Interviewer: The target is a disulfide oxidoreductase from Paraliobacillus, possibly a single domain of it, and the binder is a nanobody.

Target sequence: MVNLTVYGAGEICPSCVNAPSSKETYEWLQAAVSRKFPNYNQIQFMYVDIFQQANNKQNQQWINKIKEEELFYPVIVVDNEFISEGNPRIKTIYQVLEQKIDADA

Starting nanobody: QVQLQESGGGLVQPGGSLRLSCTASESISSLNQMGWYRQISGKERELVARIAIRKGRTDYSDSVKGRFTITRDNTKNTVYLQMNSLKRGDTAVYYCNAMPIRGPRVEHIWGQGTQVTVSS

Folding the sequences together gives this model.
Amino acid sequence: MVNLTVYGAGEICPSCVNAPSSKETYEWLQAAVSRKFPNYNQIQFMYVDIFQQANNKQNQQWINKIKEEELFYPVIVVDNEFISEGNPRIKTIYQVLEQKIDADA
Amino acid sequence: QVQLQESGGGLVQPGGSLRLSCTASESISSLNQMGWYRQISGKERELVARIAIRKGRTDYSDSVKGRFTITRDNTKNTVYLQMNSLKRGDTAVYYCNAMPIRGPRVEHIWGQGTQVTVSS
């Protein structure tokens, strides 16, 4: 099981309709990863809004770290490891996922 | 309440340069991020560049990377956008944006905008 979480802010700029929201980035990423690894179905995708109440302590710790370290959302975390901020670094994400999938095998 | 004042817009020829300034009404150290968005006529507002105030990290849209530079001067409560190699497609109203560090809700603070026109 590989956990991929996107920490973002989905409704923060109503007037920025042509800029991808964190939620749209999450949906794009979910589709891209599913295409890259079509035969691996144990990736759990999660979207977390950094300005809403966290549903567990691990998510709250990441939200606090994001705010304190001034990371540019969306922030992508795989198995509690920071991978990307701002524009997704898709090649890096694929490399991390490949390593996790190989280790899981 | 933080207020943002933009300046530096104007008319410039293709290939030219402009420098935009955005001054906050109070210390920018109370802000998480500041940045510039633009609205090209007939299109929606889009990110141009942003900077994390305390650590200075920057992020640029692909359309401006390599041509525009965002910087900050915390002593003047100001962020700058240096725009080089301007193209007609850069013509837009440029808006300064700020995001406070604290609060359970996201509050974007916007300036009134400054017109940049690239025309020969």

What is the site like?

Designer: It is mostly loops, including the target's Ala9 to Ile12, aromatic Phe51, Phe72 and Tyr73, and acidic Glu69 and Glu70, with Glu68 on a helix and Glu85 on a strand. Numbering is sequential along each chain, not by an antibody scheme. All structures and outcomes here are computed rather than measured.

Interviewer: What does Ile51Asp do in the binder's CDR2?

Designer: Ile51 only grazes target Phe72. With aspartate, predicted binding is weaker than for the starting design, which remains the incumbent. No reliable pose emerges, so contacts can't explain it, though a charge replacing a hydrophobic side chain may unsettle the loop.

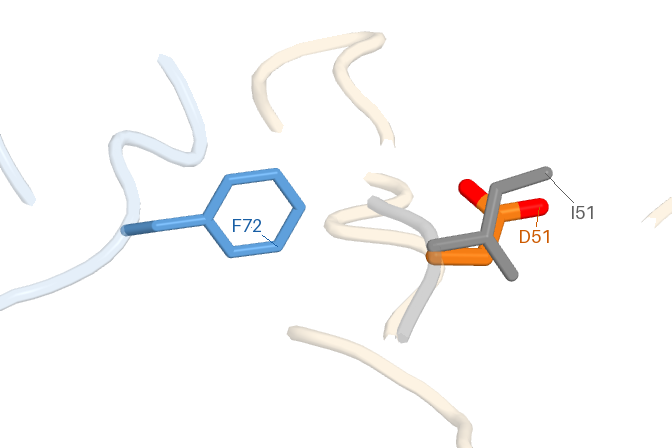
Ile51Asp overlaid on the earlier pose near target Phe72, with the old side chain gray, the new one orange and the target blue. Dashes in these pictures mark polar contacts in a single prediction; a bond that most other predictions lack is treated as absent in the text.

Interviewer: And Arg57Ser together with Asp59Tyr?

Designer: Both original CDR2 residues rest against target Phe72, and Arg57 forms a salt bridge with target Glu85. The pair comes out behind in the prediction, with no dependable placement. Serine cannot make that bridge, a plausible cost, but this design doesn't separate the substitutions.

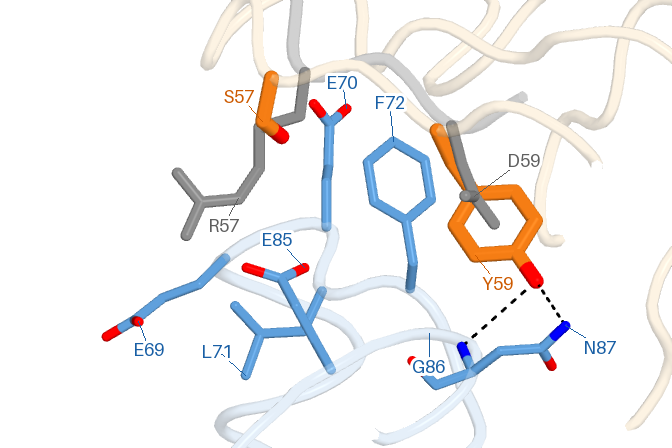
Arg57Ser and Asp59Tyr with target Glu69 to Phe72 and Glu85 to Asn87.

Interviewer: How about Ala52Tyr?

Designer: This CDR2 alanine sits against target Glu70 and Phe72. Predicted affinity decreases. The resulting geometry is uncertain, but a ring may not fit where a methyl group does.

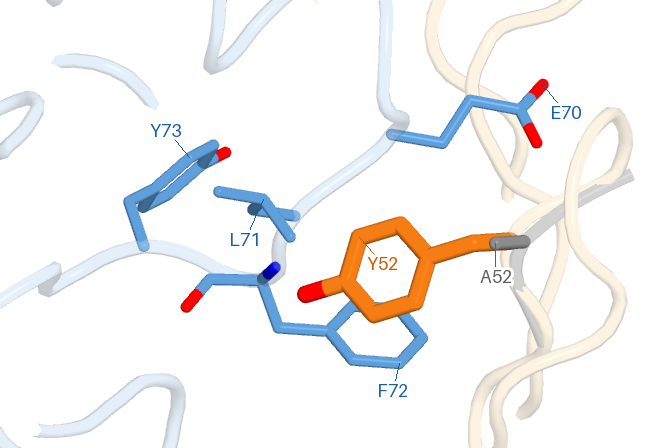
Ala52Tyr overlaid on the earlier pose, beside target Glu70 to Tyr73.

Interviewer: What happens with Pro104Arg in CDR3?

Designer: The proline makes only glancing contact with target Phe51. Predicted binding is about the same, so the incumbent stays. Arginine donates a hydrogen bond to that residue's backbone, a gain perhaps offset by losing proline's rigidity.

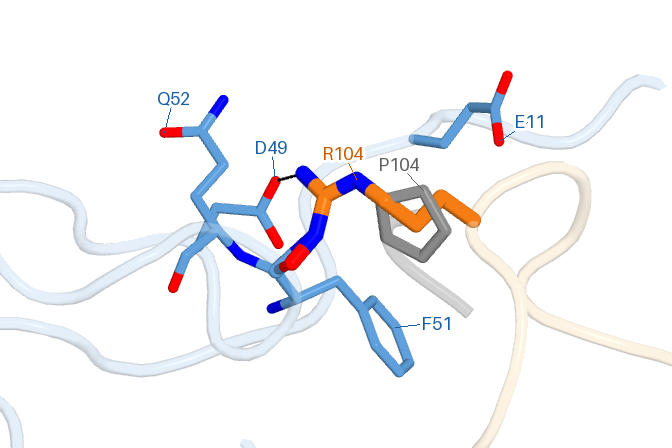
Pro104Arg near target Glu11, Asp49, Phe51 and Gln52, with the old binder overlaid on the new pose.

Interviewer: And Lys55Tyr with Arg105Tyr?

Designer: Lys55, in CDR2, lies against target Glu69 and hydrogen-bonds through its backbone to target Glu70. Arg105, in CDR3, just brushes target Phe51. Predicted binding is weaker, and the pose is unresolved. Removing a positive charge beside glutamates could hurt, although either substitution might be responsible.

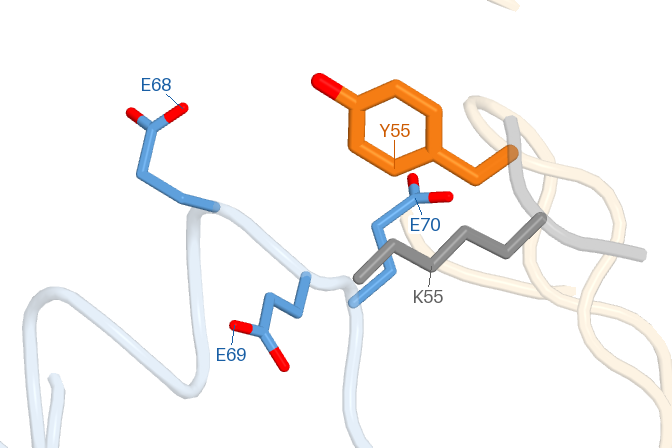
Lys55Tyr beside target Glu68, Glu69 and Glu70.

Interviewer: What does Ala52Lys give?

Designer: It replaces the methyl group touching target Glu70 and Phe72, and the design comes out behind in the prediction. There is no trustworthy pose. Lysine might seem suited to an acidic neighbour, but as with tyrosine, size is probably the obstacle.

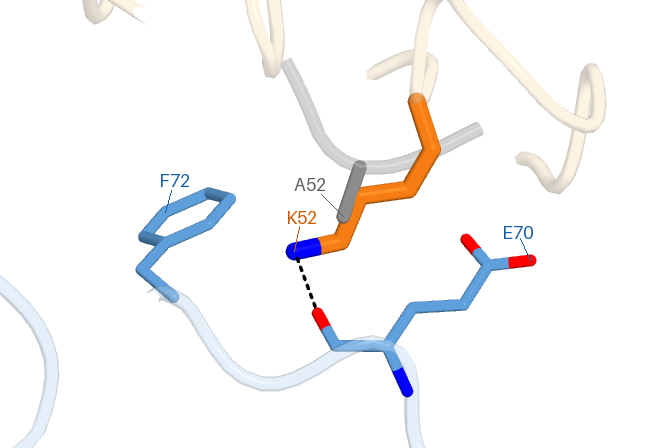
Ala52Lys with target Glu70 and Phe72.

Interviewer: What about combining Asp59Tyr and Pro104Arg?

Designer: Asp59 contacts target Phe72, while Pro104 skims target Phe51. Predicted affinity increases, and both substitutions enter the new incumbent. Tyr59 spreads over target Phe72, Glu85 and Gly86 and hydrogen-bonds to the backbone of target Asn87. Arg104 leans on target Phe51. Elsewhere, binder Arg54 gains salt bridges to target Glu68 and Glu69, and binder Lys55 to Glu68, while binder Met99 leaves target Tyr73.

Since Pro104Arg alone changes little, tyrosine probably supplies the gain, adding surface and removing a negative charge near target Glu85. That also casts suspicion on Arg57Ser in the earlier pair.

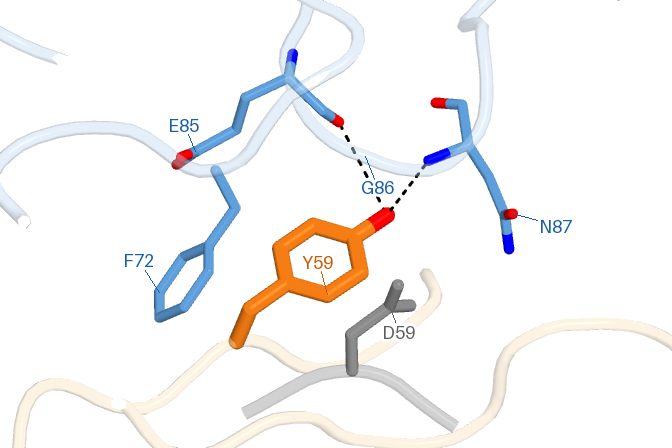
Asp59Tyr with target Phe72, Glu85, Gly86 and Asn87.

Interviewer: How does Ile101Val fare?

Designer: In the incumbent, this CDR3 isoleucine presses against target Phe51. Predicted binding is far weaker. Valine holds no consistent contact, binder Arg102 and Arg104 lose target Ile12 and Phe51 respectively, and binder Lys55 loses its salt bridge. Binder Arg54 does gain a backbone hydrogen bond to target Glu69. Isoleucine's extra carbon seems to provide the reach that seats the surrounding loop.

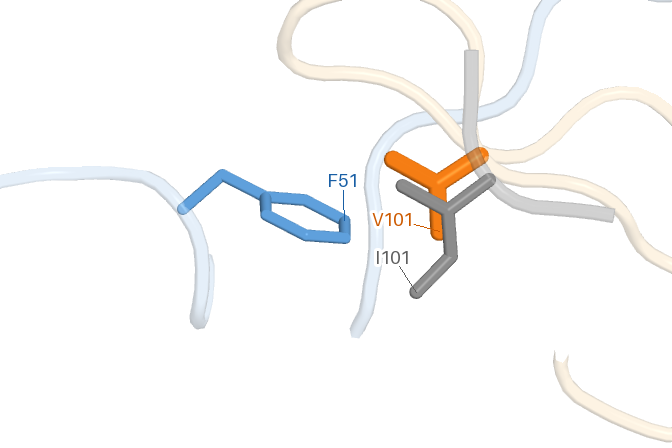
Ile101Val beside target Phe51.

Interviewer: And Arg54Lys in CDR2?

Designer: Arg54 pairs with both Glu68 and Glu69 on the target. Predicted affinity decreases sharply, and the binder has no reliable placement. The charge is unchanged, so arginine's longer reach and broad guanidinium group may be what lets it engage both carboxylates.

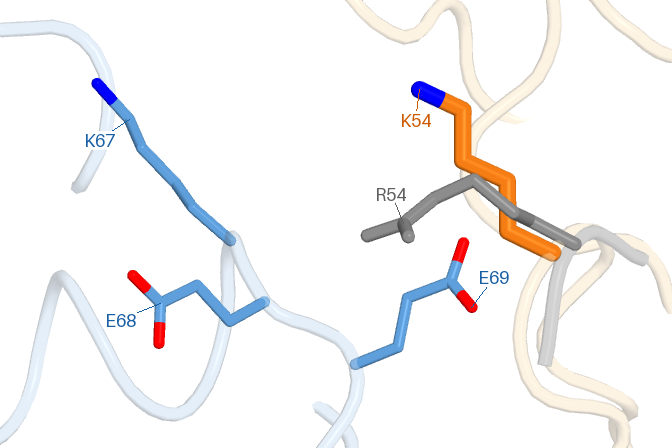
Arg54Lys with target Lys67, Glu68 and Glu69.

Interviewer: What comes of Arg57Lys with Arg105Tyr?

Designer: Arg57 touches target Glu70 and Phe72, hydrogen-bonds to the Glu70 backbone and bridges to target Glu85. Arg105 lies along target Gly10, Glu11 and Ile12. This design comes out behind in the prediction.

Lys57 keeps the packing and salt bridge but drops the hydrogen bond, and Tyr105 loses target Glu11. Binder Arg102 and Glu107 leave target Ile12, while the backbone of binder Arg54 gains a bond to target Glu69. Arginine may suit both acidic surroundings better, but the substitutions' effects can't be separated.

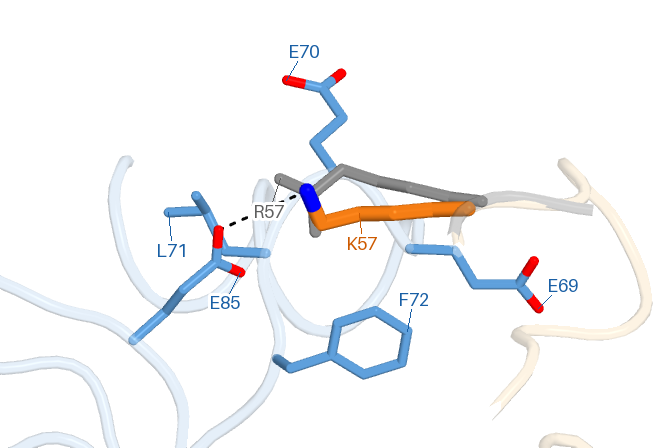
Arg57Lys with target Glu69 to Phe72 and Glu85.

Interviewer: What about Thr58Met?

Designer: This CDR2 threonine hardly reaches target Phe72. Predicted binding is stronger, so Met58 joins the incumbent. Methionine is just as peripheral, and the contact gained is a hydrogen bond from binder Arg104 to the backbone of target Phe51. Local contacts don't explain the result, which may be indirect.

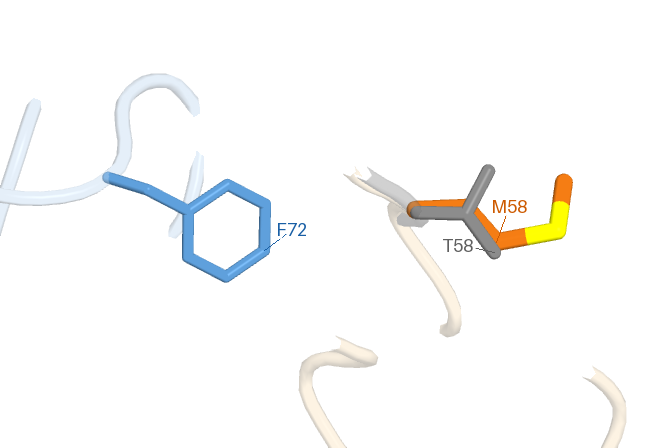
Thr58Met near target Phe72.

Interviewer: And Tyr59Arg with Arg105Leu?

Designer: Tyr59 covers target Phe72, Glu85 and Gly86 and bonds to the target's Asn87 backbone, while Arg105 follows target Gly10 to Ile12. The pair comes out far behind in the prediction, without a credible pose. Losing the aromatic ring, the charge beside target Glu11, or both could account for it.

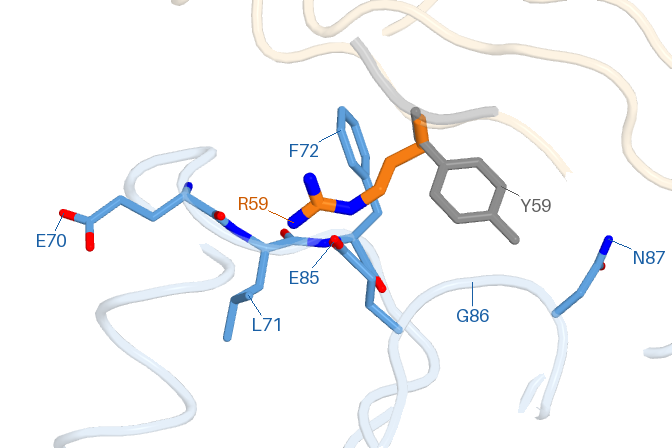
Tyr59Arg overlaid on the earlier pose, with target Glu70 to Phe72 and Glu85 to Asn87.

Interviewer: What does Pro100Ile do?

Designer: This CDR3 proline has no lasting contact with the target. Predicted affinity increases, and Ile100 is carried forward. It makes no steady contact either, but binder Val106 gains packing against target Ala9 and Glu11, and binder His108 against Glu11. In exchange, hydrogen bonds from binder Arg50 to target Tyr73 and from binder Lys55 to target Glu69 disappear, as does binder Glu107's contact with target Ile12. Removing proline's backbone constraint may let CDR3 settle more closely.

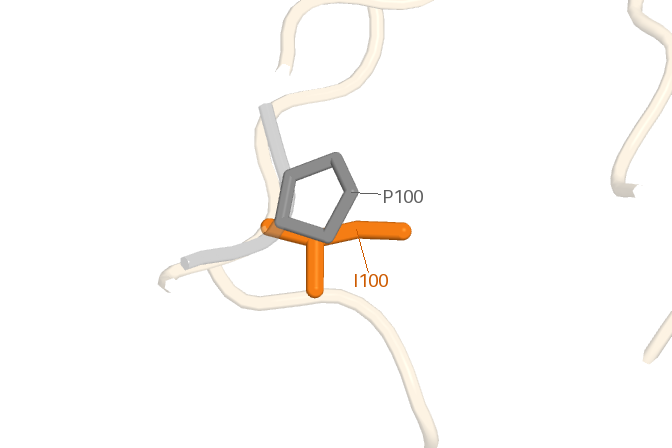
Pro100Ile, with no target residue close enough to draw.

Interviewer: How about Arg104Lys?

Designer: Arg104 rests on target Phe51. Predicted binding is essentially unchanged, and the incumbent keeps arginine. Lysine contacts the same residue, suggesting that either long side chain can supply this packing.

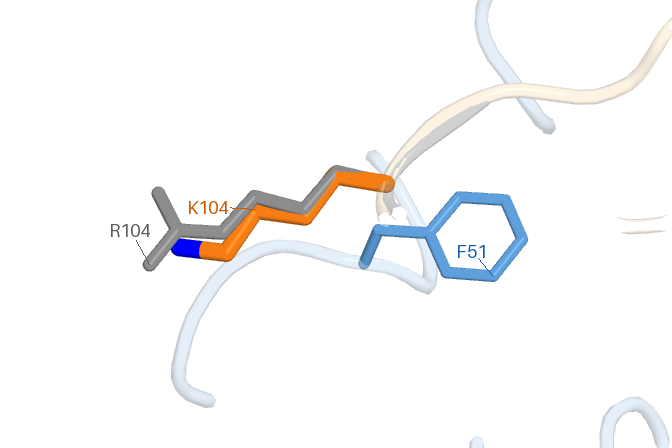
Arg104Lys beside target Phe51.

Interviewer: And Val106Phe in CDR3?

Designer: Val106 nestles among target Ala9, Glu11, Phe51 and Tyr73, with backbone-to-backbone hydrogen bonds to target Gly10 and Ile12. With phenylalanine, predicted affinity decreases. It keeps all those contacts and adds target Ile50, yet binder Tyr37 loses target Ala19 and binder Arg102 loses target Ile12. The larger ring may nudge the rest of the binder out of position.

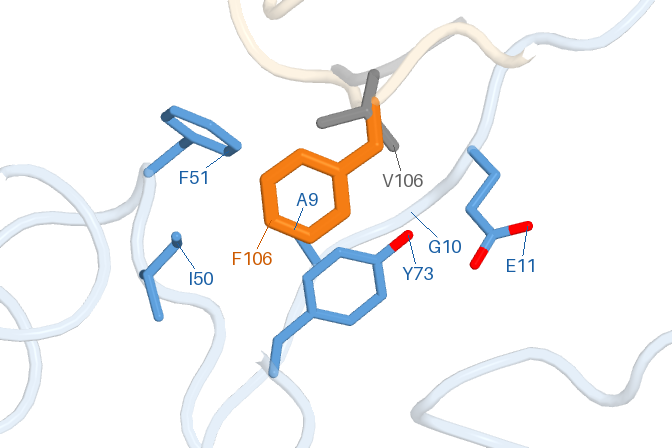
Val106Phe with target Ala9 to Glu11, Ile50, Phe51 and Tyr73.

Interviewer: What happens with Ala52Leu?

Designer: Ala52 now sits against target Glu69 and Phe72. Predicted binding is much weaker, and no convincing pose appears. Aromatic, charged and aliphatic replacements all fall behind here, which points to limited room.

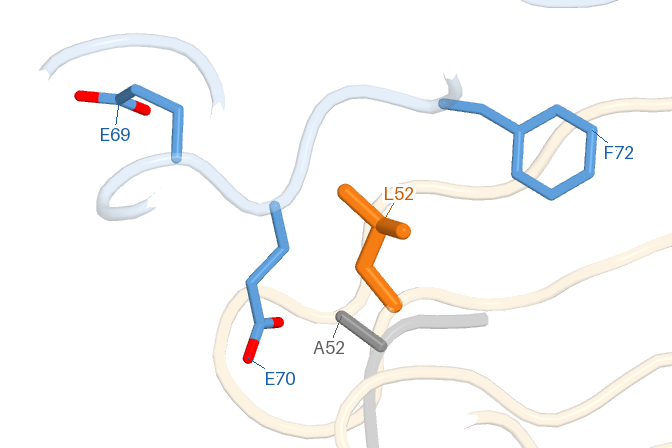
Ala52Leu with target Glu69, Glu70 and Phe72.

Interviewer: Which design is best overall?

Designer: The incumbent carrying Thr58Met, Asp59Tyr, Pro100Ile and Pro104Arg. It comes out far ahead of the start in the prediction, with a confidently modelled interface.

Final sequence: QVQLQESGGGLVQPGGSLRLSCTASESISSLNQMGWYRQISGKERELVARIAIRKGRMYYSDSVKGRFTITRDNTKNTVYLQMNSLKRGDTAVYYCNAMIIRGRRVEHIWGQGTQVTVSS

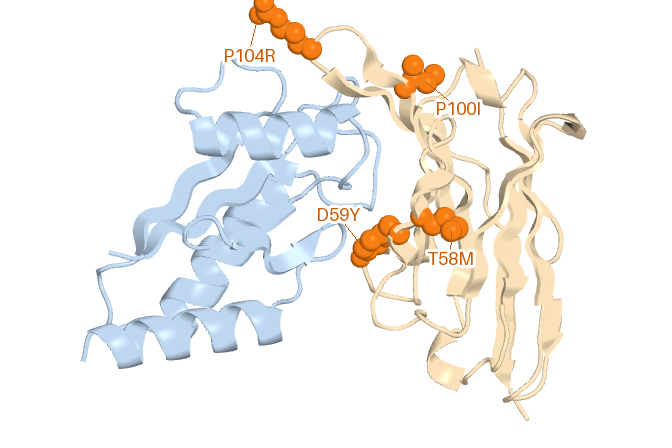
The whole final complex, with the target pale blue, the binder pale orange and side chains that differ from the start as orange spheres.

Interviewer: So what does this target want from a binder?

Designer: The predictions favor a CDR2 that surrounds target Phe72 and offers positive charge to the nearby glutamates. On the binder, that means a small alanine at 52, arginine at 54 and probably 57, and tyrosine at 59 for packing and a hydrogen bond. The case for Arg54 rests on its lysine replacement, since its salt bridges aren't evident in the final model.

In CDR3, they favor isoleucine at 101 to reach target Phe51, and a compact valine at 106 whose backbone pairs with target Gly10 and Ile12. Binder position 104 accepts arginine or lysine. Arginine at 105 looks useful, though its replacements all come paired with other substitutions. Binder Met58 and Ile100 appear to help indirectly, and the framework adds contacts with target Val17 to Ala19, Asn87 and Arg89.

The predictions argue against enlarging binder positions 52 or 106, putting aspartate at 51, or assuming that conservative substitutions at 54 and 101 are harmless.